The target was the alpha/beta hydrolase fold-5 domain-containing protein of Reticulibacter mediterranei, and the binder was an antibody Fv, a heavy and a light variable domain. Everything said here about binding, structures and outcomes alike, rests on computed predictions and not on measurement. Residues are numbered sequentially along each chain shown.

Target sequence: MGGGMACEFVATHANVRGLLLYGTFPGCDLSRRKDLAVTLIYGTQDAVITPAMVTSARSKLPMQTRYVEISGGTHSFFGDYGPQDGDGQATISREEARLQILKASHVLFQQLEP

Starting design: VH: QVQLVQSGAEVKKPGSSVKVSCKASGGSFLFFTISWVRQAPGQGLEWMGWINAYDGLKNYAQKFQGRVIITADESSNTAYMELNSLKSEDTAVYYCAKGYFFSSNGVIFEEGEENYIWGQGTMVTVSS VL: DIVLTQTPLSLPVSLGDQASISCRSSQSLDSGFFGNSLHWYLQKPGQSPKLLIYKVSNRASGVPDRFSGSGSGTDFTLKISRVEAEDLGVYFCSQEALFLPRTFGAGTKLELK

A model of the two together, with the target as the first chain:
């Protein structure tokens, strides 16, 4: 998703029906994929992929894209790696953020169920 | 359709290491995860770990932490599992298996059964 | 980790019998990250596991309609309406969750009486 190759894969494969984005945005234009269910999850304290960057990227995503803001979350909450240099300071626990991420992700899975 | 082809059977002595390869064809492994699973004779399946070749994200089962190294080589479309300090209890068939694409950046959801493909297995026998 | 408990561990049958295999999970799968992420595999001697049913009830390509899956929450069932010789082997259930270990049932050996 962060690299052009991953985004290009999604853009060119019609059998891709869903896309979750964790603290990132696409490197290419997916706005015309009206058949693609997208949920973009980001943290308000993410200093690597800031909310302003997410706002600027909205035009590259389908109109029906769901944006989920994790109040107090940082970039490192979206991975199995610890704090990153240049990331913000969290105002919620990793477990609290994980529960919100799971709930948002589950909503997308439910949209993709036949 | 993606296929996973593994390296051939190996006979190893206790204390040595083994490195099993898993080559993908019919699609780039950058767009899915590879899991490693083993099966001792007459026993069930045991997950060892997974890798995403796109960003290098990986996770190891606690039982194998410190003994297993899972790697990927993009240029050859091949994943590897290396198990060190072999014991007779490590005698098993080792499988690689395709899973969903997931990384620290997100998840891609494809329709259908393509996320459940397994390699043919590699028998590793550890005996003195 | 989610523990999957299969019953029975051995299921002797005659050809043409109906067979039923249970898989119980230690936690509800309805609220898991991937939702209905319970799958069934058949492993024949000397072969890798082959997907039969994914996401509880979806038959994989080439799987005959005598195989069906059902269940929700913690209780799942694989049924074979009329056992044929090619159905013999070990059946196991599996589940997956994001960033967590995949787990497997211990297996059910379907064998001739």
């Amino acid at each position: 998703m962060g690299g052009g190759m991953a985004c290009e894969f999604v853009a060119t494969h019609a059998n891709v029906r869903g896309l979750l984005l964790y603290g990132t945005f696409p490197g290419c234009d997916l706005s015309r994929r009206k058949d693609l269910a997208v949920t973009l999850i980001y943290g308000t304290q993410d200093a690597v992929i800031t909310p302003a960057m997410v706002t600027s990227a909205r035009s590259k995503l389908p109109m029906q894209t769901r944006y989920v803001e994790i109040s107090g979350g940082t970039h490192s909450f979206f991975g199995d790696y610890g704090p990153q240099d240049g990331d913000g300071q969290a105002t919620i626990s990793r477990e609290e953020a994980r529960l919100q991420i799971l709930k948002a992700s589950h909503v997308l899975f439910q949209q993709l169920e036949p | 359709q993606v296929q996973l082809v593994q390296s051939g059977a190996e006979v190893k002595k206790p204390g040595s290491s083994v490195k099993v390869s898993c080559k993908a064809s019919g699609g780039s492994f950058l767009f899915f995860t590879i899991s490693w699973v083993r099966q001792a004779p007459g026993q069930g399946l045991e997950w060892m770990g997974w890798i995403n070749a796109y960003d290098g994200l990986k996770n190891y089962a606690q039982k194998f932490q410190g003994r297993v190294i899972i790697t990927a080589d993009e240029s050859s479309n091949t994943a590897y599992m290396e198990l060190n300090s072999l014991k007779s209890e490590d005698t098993a068939v080792y499988y690689c298996a395709k899973g969903y694409f997931f990384s620290s950046n997100g998840v891609i959801f494809e329709e259908g059964e393509e996320n459940y493909i397994w390699g043919q297995g590699t028998m590793v026998t550890v005996s003195s | 980790d989610i523990v999957l408990t299969q019953t029975p561990l051995s299921l002797p049958v005659s050809l043409g019998d109906q067979a039923s295999i249970s898989c119980r999970s230690s936690q509800s799968l309805d609220s898991g990250f991937f939702g209905n992420s319970l799958h069934w595999y058949l492993q024949k001697p000397g072969q890798s596991p082959k997907l039969l049913i994914y996401k509880v009830s979806n038959r994989a390509s080439g799987v005959p309609d005598r195989f069906s899956g059902s269940g929700s929450g913690t209780d799942f069932t694989l049924k074979i309406s009329r056992v044929e010789a090619e159905d013999l082997g070990v059946y196991f259930c599996s589940q997956e969750a994001l960033f967590l270990p995949r787990t497997f049932g211990a297996g059910t050996k379907l064998e001739l009486k």

In the predicted complex, the third heavy-chain loop (CDR-H3) did most of the work. Heavy N105, V107, F109 and E111 paired backbone to backbone with the target segment from N15 to Y22, much of it a strand. Heavy I108 packed against target F9, V10 and V16, and heavy F109 against L20, L108, F109 and L112. Heavy E111 also formed a salt bridge with target R17. Heavy F31 and Y54 covered the helix around target M5 and A6, while light F33 and F34 leaned on a second helical surface near target F109.

The first design carried heavy N59Y, heavy E111I and light L98I. From what the model said, the three together likely diminished binding, and the running best stayed as it was. Heavy E111 had held target R17 by charge, which isoleucine cannot do. The new side chains were not placed reliably, however, and the loss cannot be assigned to one mutation.

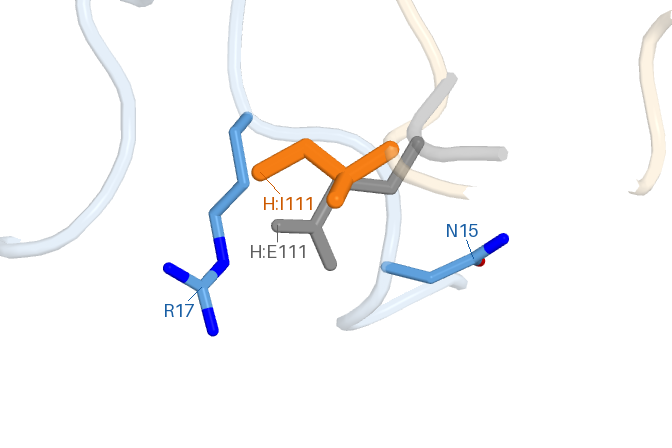
Heavy E111I beside target N15 and R17, with the old side chain in gray, the new one in orange and the target's residues in blue. The close-ups each come from a single predicted structure, whose polar contacts are dashed; the discussion ignores those that don't recur across predictions.

The next design combined heavy S104T, heavy V107L and light F33M. With these engineered into the binder, the target was predicted to find it a looser partner, so the set was dropped. Heavy S104 had touched target Y81, heavy V107 had packed on L20 and Y22, and light F33 had rested on L102, S105 and F109. No dependable placement emerged for the replacements, leaving the cause open.

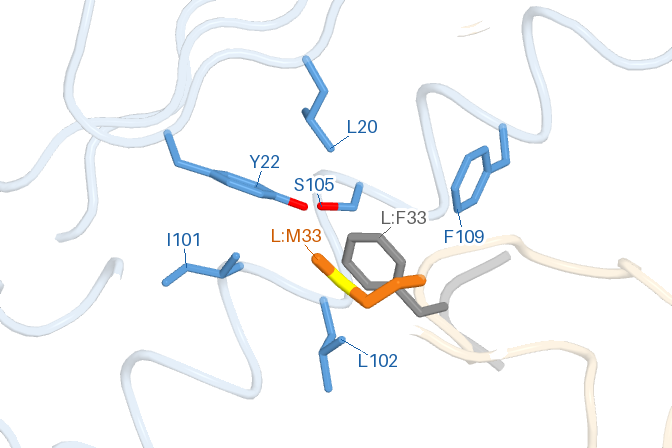
Light F33M, with target I101, L102, S105 and F109 among the residues drawn.

Heavy F101Y was then tried alone. Carrying it, the binder was predicted to attach with about equal firmness, and the running best was kept. Heavy F101 had packed only on target M1; tyrosine lost that contact, while heavy Y54 gained one with G2. Probably little depended on so small a contact.

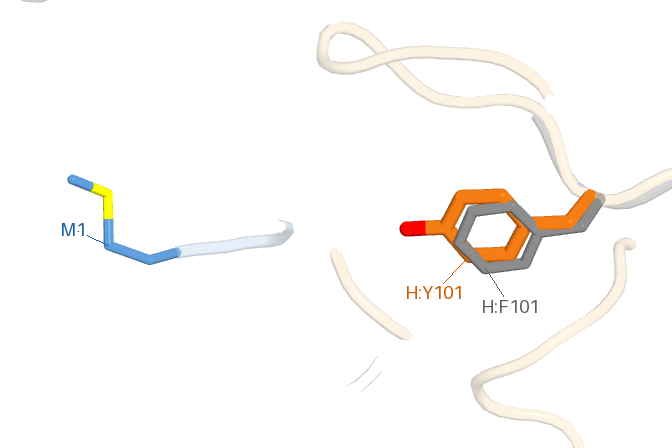
Heavy F101Y near target M1.

Light F34R followed. Its predicted outcome for engagement of the target was no real change, and it was not carried forward. Light F34 had packed on target F109, and arginine made no steady contact. Elsewhere, heavy Y54 gained a hydrogen bond to the backbone of target G2 and light N36 one to E113, which may have offset the loss.

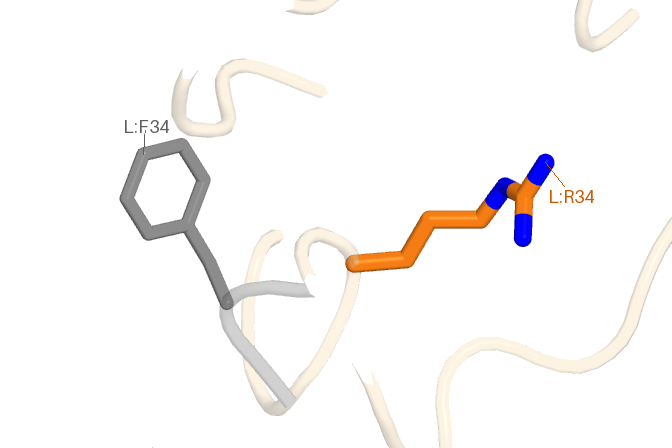
Light F34R, with the old binder laid onto the new pose and no target residue close enough to be drawn.

Heavy G106I changed the middle of CDR-H3. From what the model said, it likely enhanced binding, and it became part of the running best. Glycine, with no side chain, had made only marginal contacts; isoleucine packed on target L21, a plausible gain in greasy contact. The side chain of neighboring heavy N105 also gained a hydrogen bond to the backbone of target Y22.

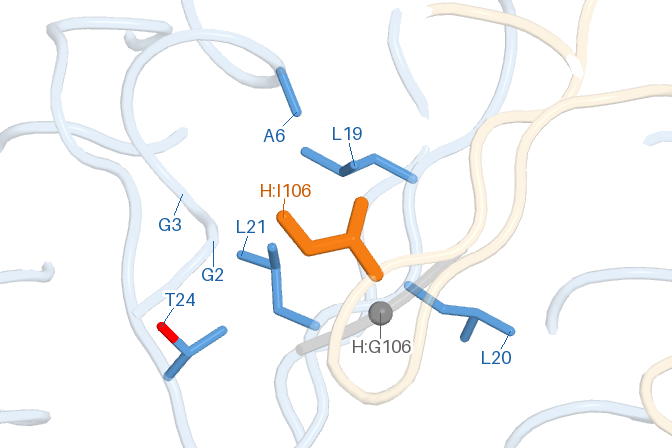
Heavy G106I among target residues including A6, L19, L20 and L21.

Heavy V107P came next. With it engineered into the binder, the target was predicted to find it a far looser partner, and valine was retained. Heavy V107 paired with the backbone of target L20 and packed on L20 and Y22. Proline is rigid and lacks a backbone N–H, so it was probably ill suited to this paired stretch, although its own position was not predicted reliably.

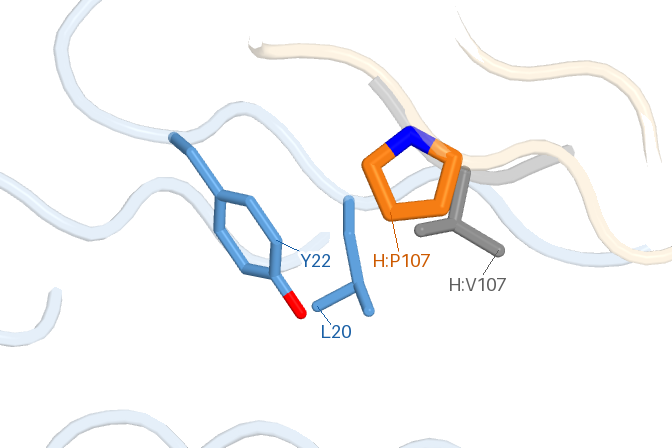
Heavy V107P beside target L20 and Y22.

Heavy I106M returned to the middle of the loop. Carrying it, the binder was predicted to attach more firmly, and methionine replaced isoleucine in the running best. Where isoleucine had packed on target L21 alone, methionine reached A6, L19 and L21. Its longer, still greasy side chain probably suited this surface, even though heavy N105 lost its side-chain hydrogen bond to Y22.

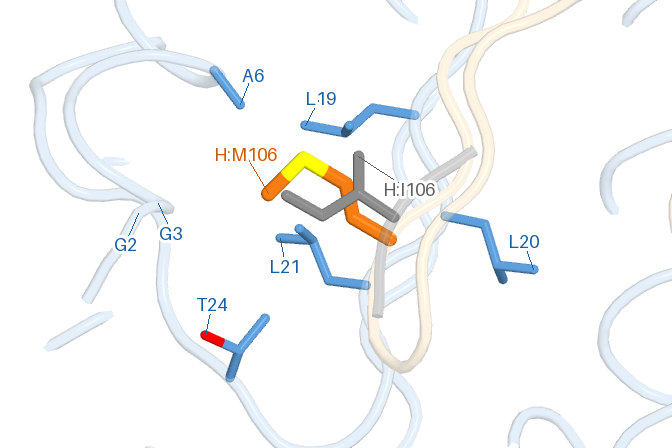
Heavy I106M among target residues including A6, L19, L20 and L21.

Another design joined heavy N59V, heavy N105M and heavy F109H. Their predicted outcome for engagement of the target was a large loss, and none was kept. Heavy M105 held the contacts of N105, and heavy H109 lost only its packing on target L108. Histidine is more polar than phenylalanine and may have suited these greasy neighbors less, but the contacts scarcely explain so large a drop.

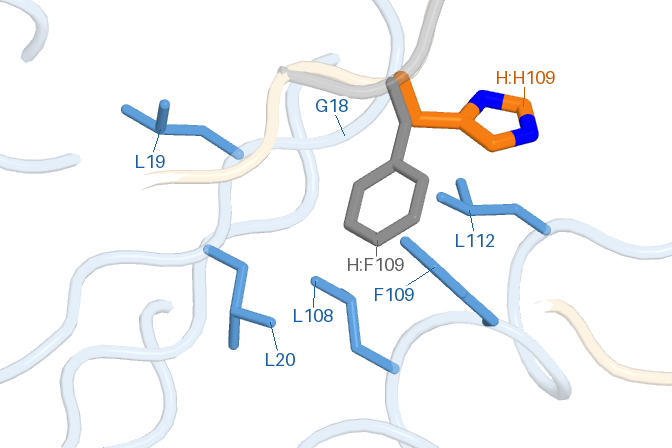
Heavy F109H with target G18, L20, L108, F109 and L112 among the residues drawn.

Heavy F29L, heavy M106Y and light F34L were introduced together. From what the model said, the combination likely enhanced binding, and all three entered the running best. Heavy Y106 packed on target G3, A6, C7, L19, L21 and T24, and its side chain bonded to the backbone of F25 and G27. Tyrosine can combine aromatic packing with hydrogen bonding, which may have helped. Light L34 now packed on target F109, while heavy L29, like F29, made no steady contact. The whole pose shifted, so this result alone does not divide the credit.

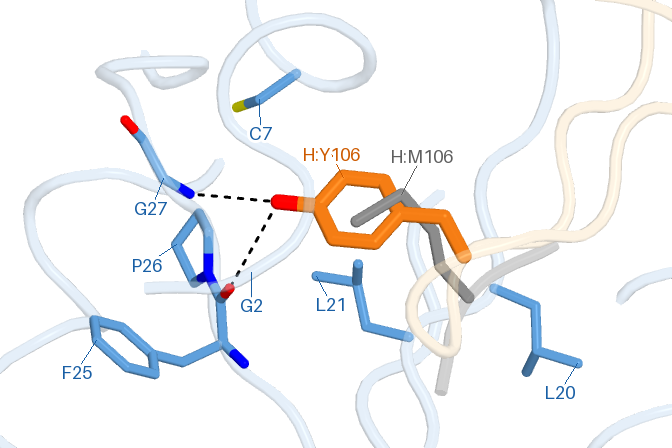
Heavy M106Y with target C7, L21, F25 and G27 among the residues drawn.

Heavy Y100V, light S31D and light K55W were tested as a set. With them engineered into the binder, the target was predicted to find it a looser partner, and the running best stood. Heavy V100 lost the packing of Y100 on target F109. Light W55 still packed there but, being uncharged, could not keep lysine's salt bridge with target E113. Either loss may have contributed.

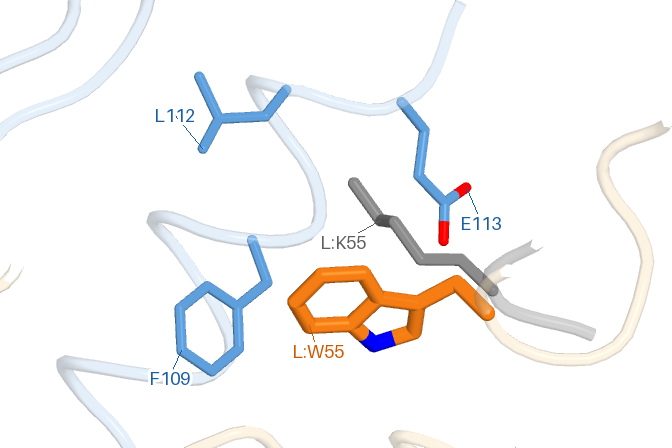
Light K55W beside target F109, L112 and E113.

Heavy F31L stood alone. Carrying it, the binder was predicted to attach far less firmly, and phenylalanine stayed. Heavy F31 packed on target M5, A6 and F9; leucine kept M5 and F9 but lost A6, as did heavy Y54 and Y106. The smaller, non-aromatic side chain probably covered this helix less well.

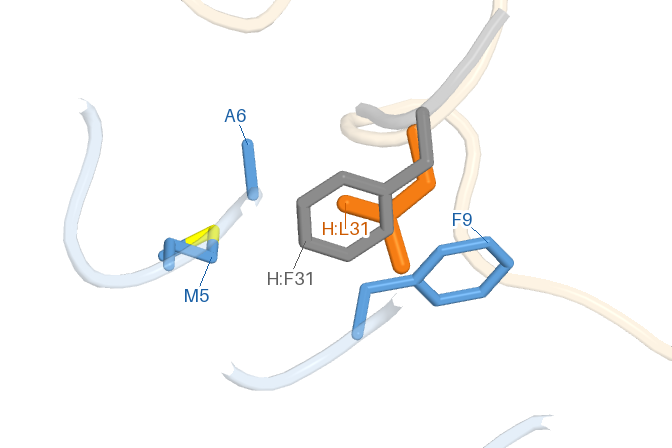
Heavy F31L against target M5, A6 and F9.

Heavy Y106I tested the central tyrosine by itself. Its predicted outcome for engagement of the target was a large loss, and Y106 was retained. Isoleucine packed only on target G2 and L21 and gave up the hydrogen bonds to F25 and G27. The loss of aromatic bulk and of the polar hydroxyl probably both mattered.

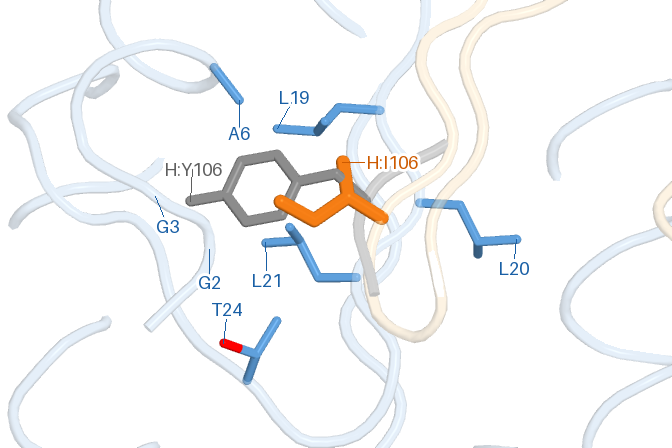
Heavy Y106I among target residues including G3, A6, L19 and L21.

Heavy Y100L, heavy S104Y and heavy N105L were changed at once. From what the model said, they likely diminished binding severely, and all were set aside. Heavy N105 had used its side chain to bond to the backbone of target Y22 and F78, which leucine cannot do. The altered loop was not placed reliably, so the shares of the three remain unknown.

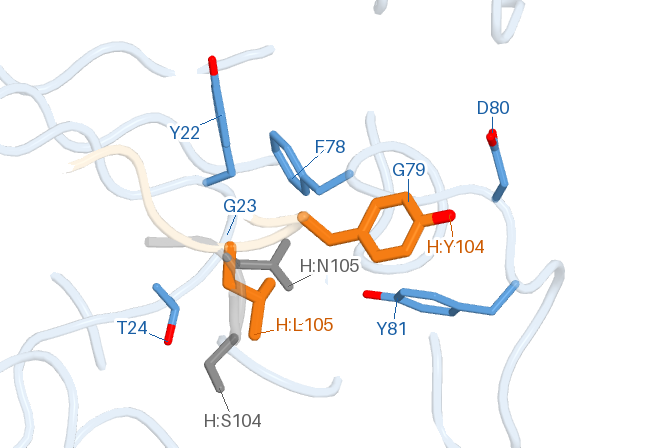
Heavy S104Y and N105L, with target Y22, T24, F78 and Y81 among the residues drawn.

A further design united heavy N105R, heavy Y106G and light L34F. With these engineered into the binder, the target was predicted to find it a much looser partner, and the running best did not change. Heavy R105 found target H75 instead of F78 and T24, heavy G106 kept only faint contacts, and light F34 lost target F109. Removing the tyrosine side chain probably cost much, though the design does not isolate it.

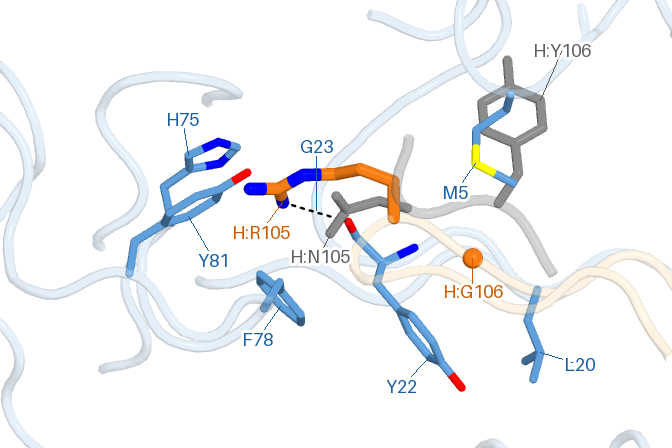
Heavy N105R and Y106G, with target L20, Y22, H75 and F78 among the residues drawn.

Heavy F109Y made a small change at a buried contact. Carrying it, the binder was predicted to attach less firmly, and phenylalanine was kept. Tyrosine preserved the contacts of F109 and even added a hydrogen bond to target S105. The added hydroxyl may have been unwelcome among greasy residues, but the contacts do not settle the matter.

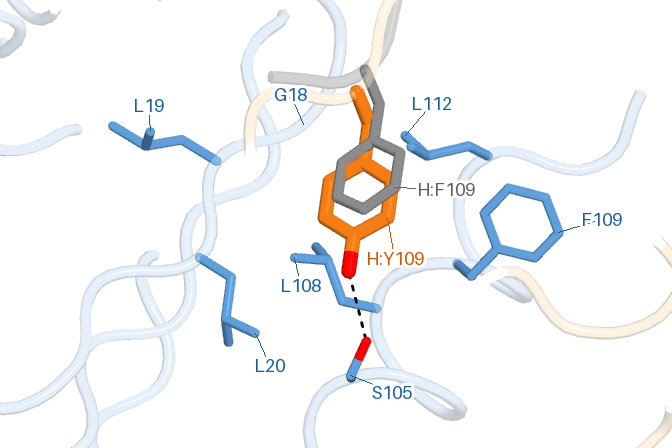
Heavy F109Y with target S105, L108, F109 and L112 among the residues drawn.

The best design overall was therefore the one carrying heavy G106Y, heavy F29L and light F34L relative to the start, and it was predicted to bind far better than the starting design.

Final design: VH: QVQLVQSGAEVKKPGSSVKVSCKASGGSLLFFTISWVRQAPGQGLEWMGWINAYDGLKNYAQKFQGRVIITADESSNTAYMELNSLKSEDTAVYYCAKGYFFSSNYVIFEEGEENYIWGQGTMVTVSS VL: DIVLTQTPLSLPVSLGDQASISCRSSQSLDSGFLGNSLHWYLQKPGQSPKLLIYKVSNRASGVPDRFSGSGSGTDFTLKISRVEAEDLGVYFCSQEALFLPRTFGAGTKLELK

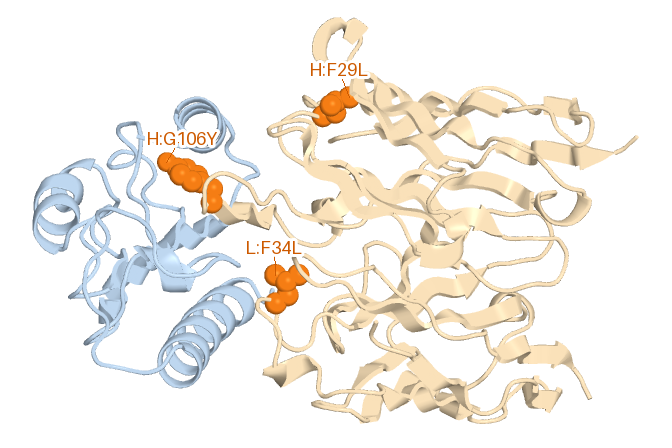
The whole final complex, with the target in pale blue, the binder in pale orange and the side chains that differ from the start as orange spheres.

Taken together, the predictions favored a binder whose CDR-H3 paired with the target strand and filled the greasy surface beside it. Heavy 106 was the clearest lever: isoleucine improved on glycine, methionine on isoleucine, and tyrosine appeared best, since reverting it to isoleucine alone was costly. Heavy 31 called for phenylalanine over leucine, and heavy 109 for phenylalanine over tyrosine. Heavy 107 needed a residue that allows backbone pairing; proline was strongly disfavored. Asparagine at heavy 105 and lysine at light 55, facing target E113, looked worth keeping, but their replacements were tested only in company. The same doubt covers heavy E111, whose salt bridge with target R17 was absent from the final pose. Light 34 tolerated arginine in the starting context, and the separate value of leucine there was never isolated. What the predictions advised against was shrinking the side chain at heavy 106 or 31, adding polarity at heavy 109, and stiffening the paired loop.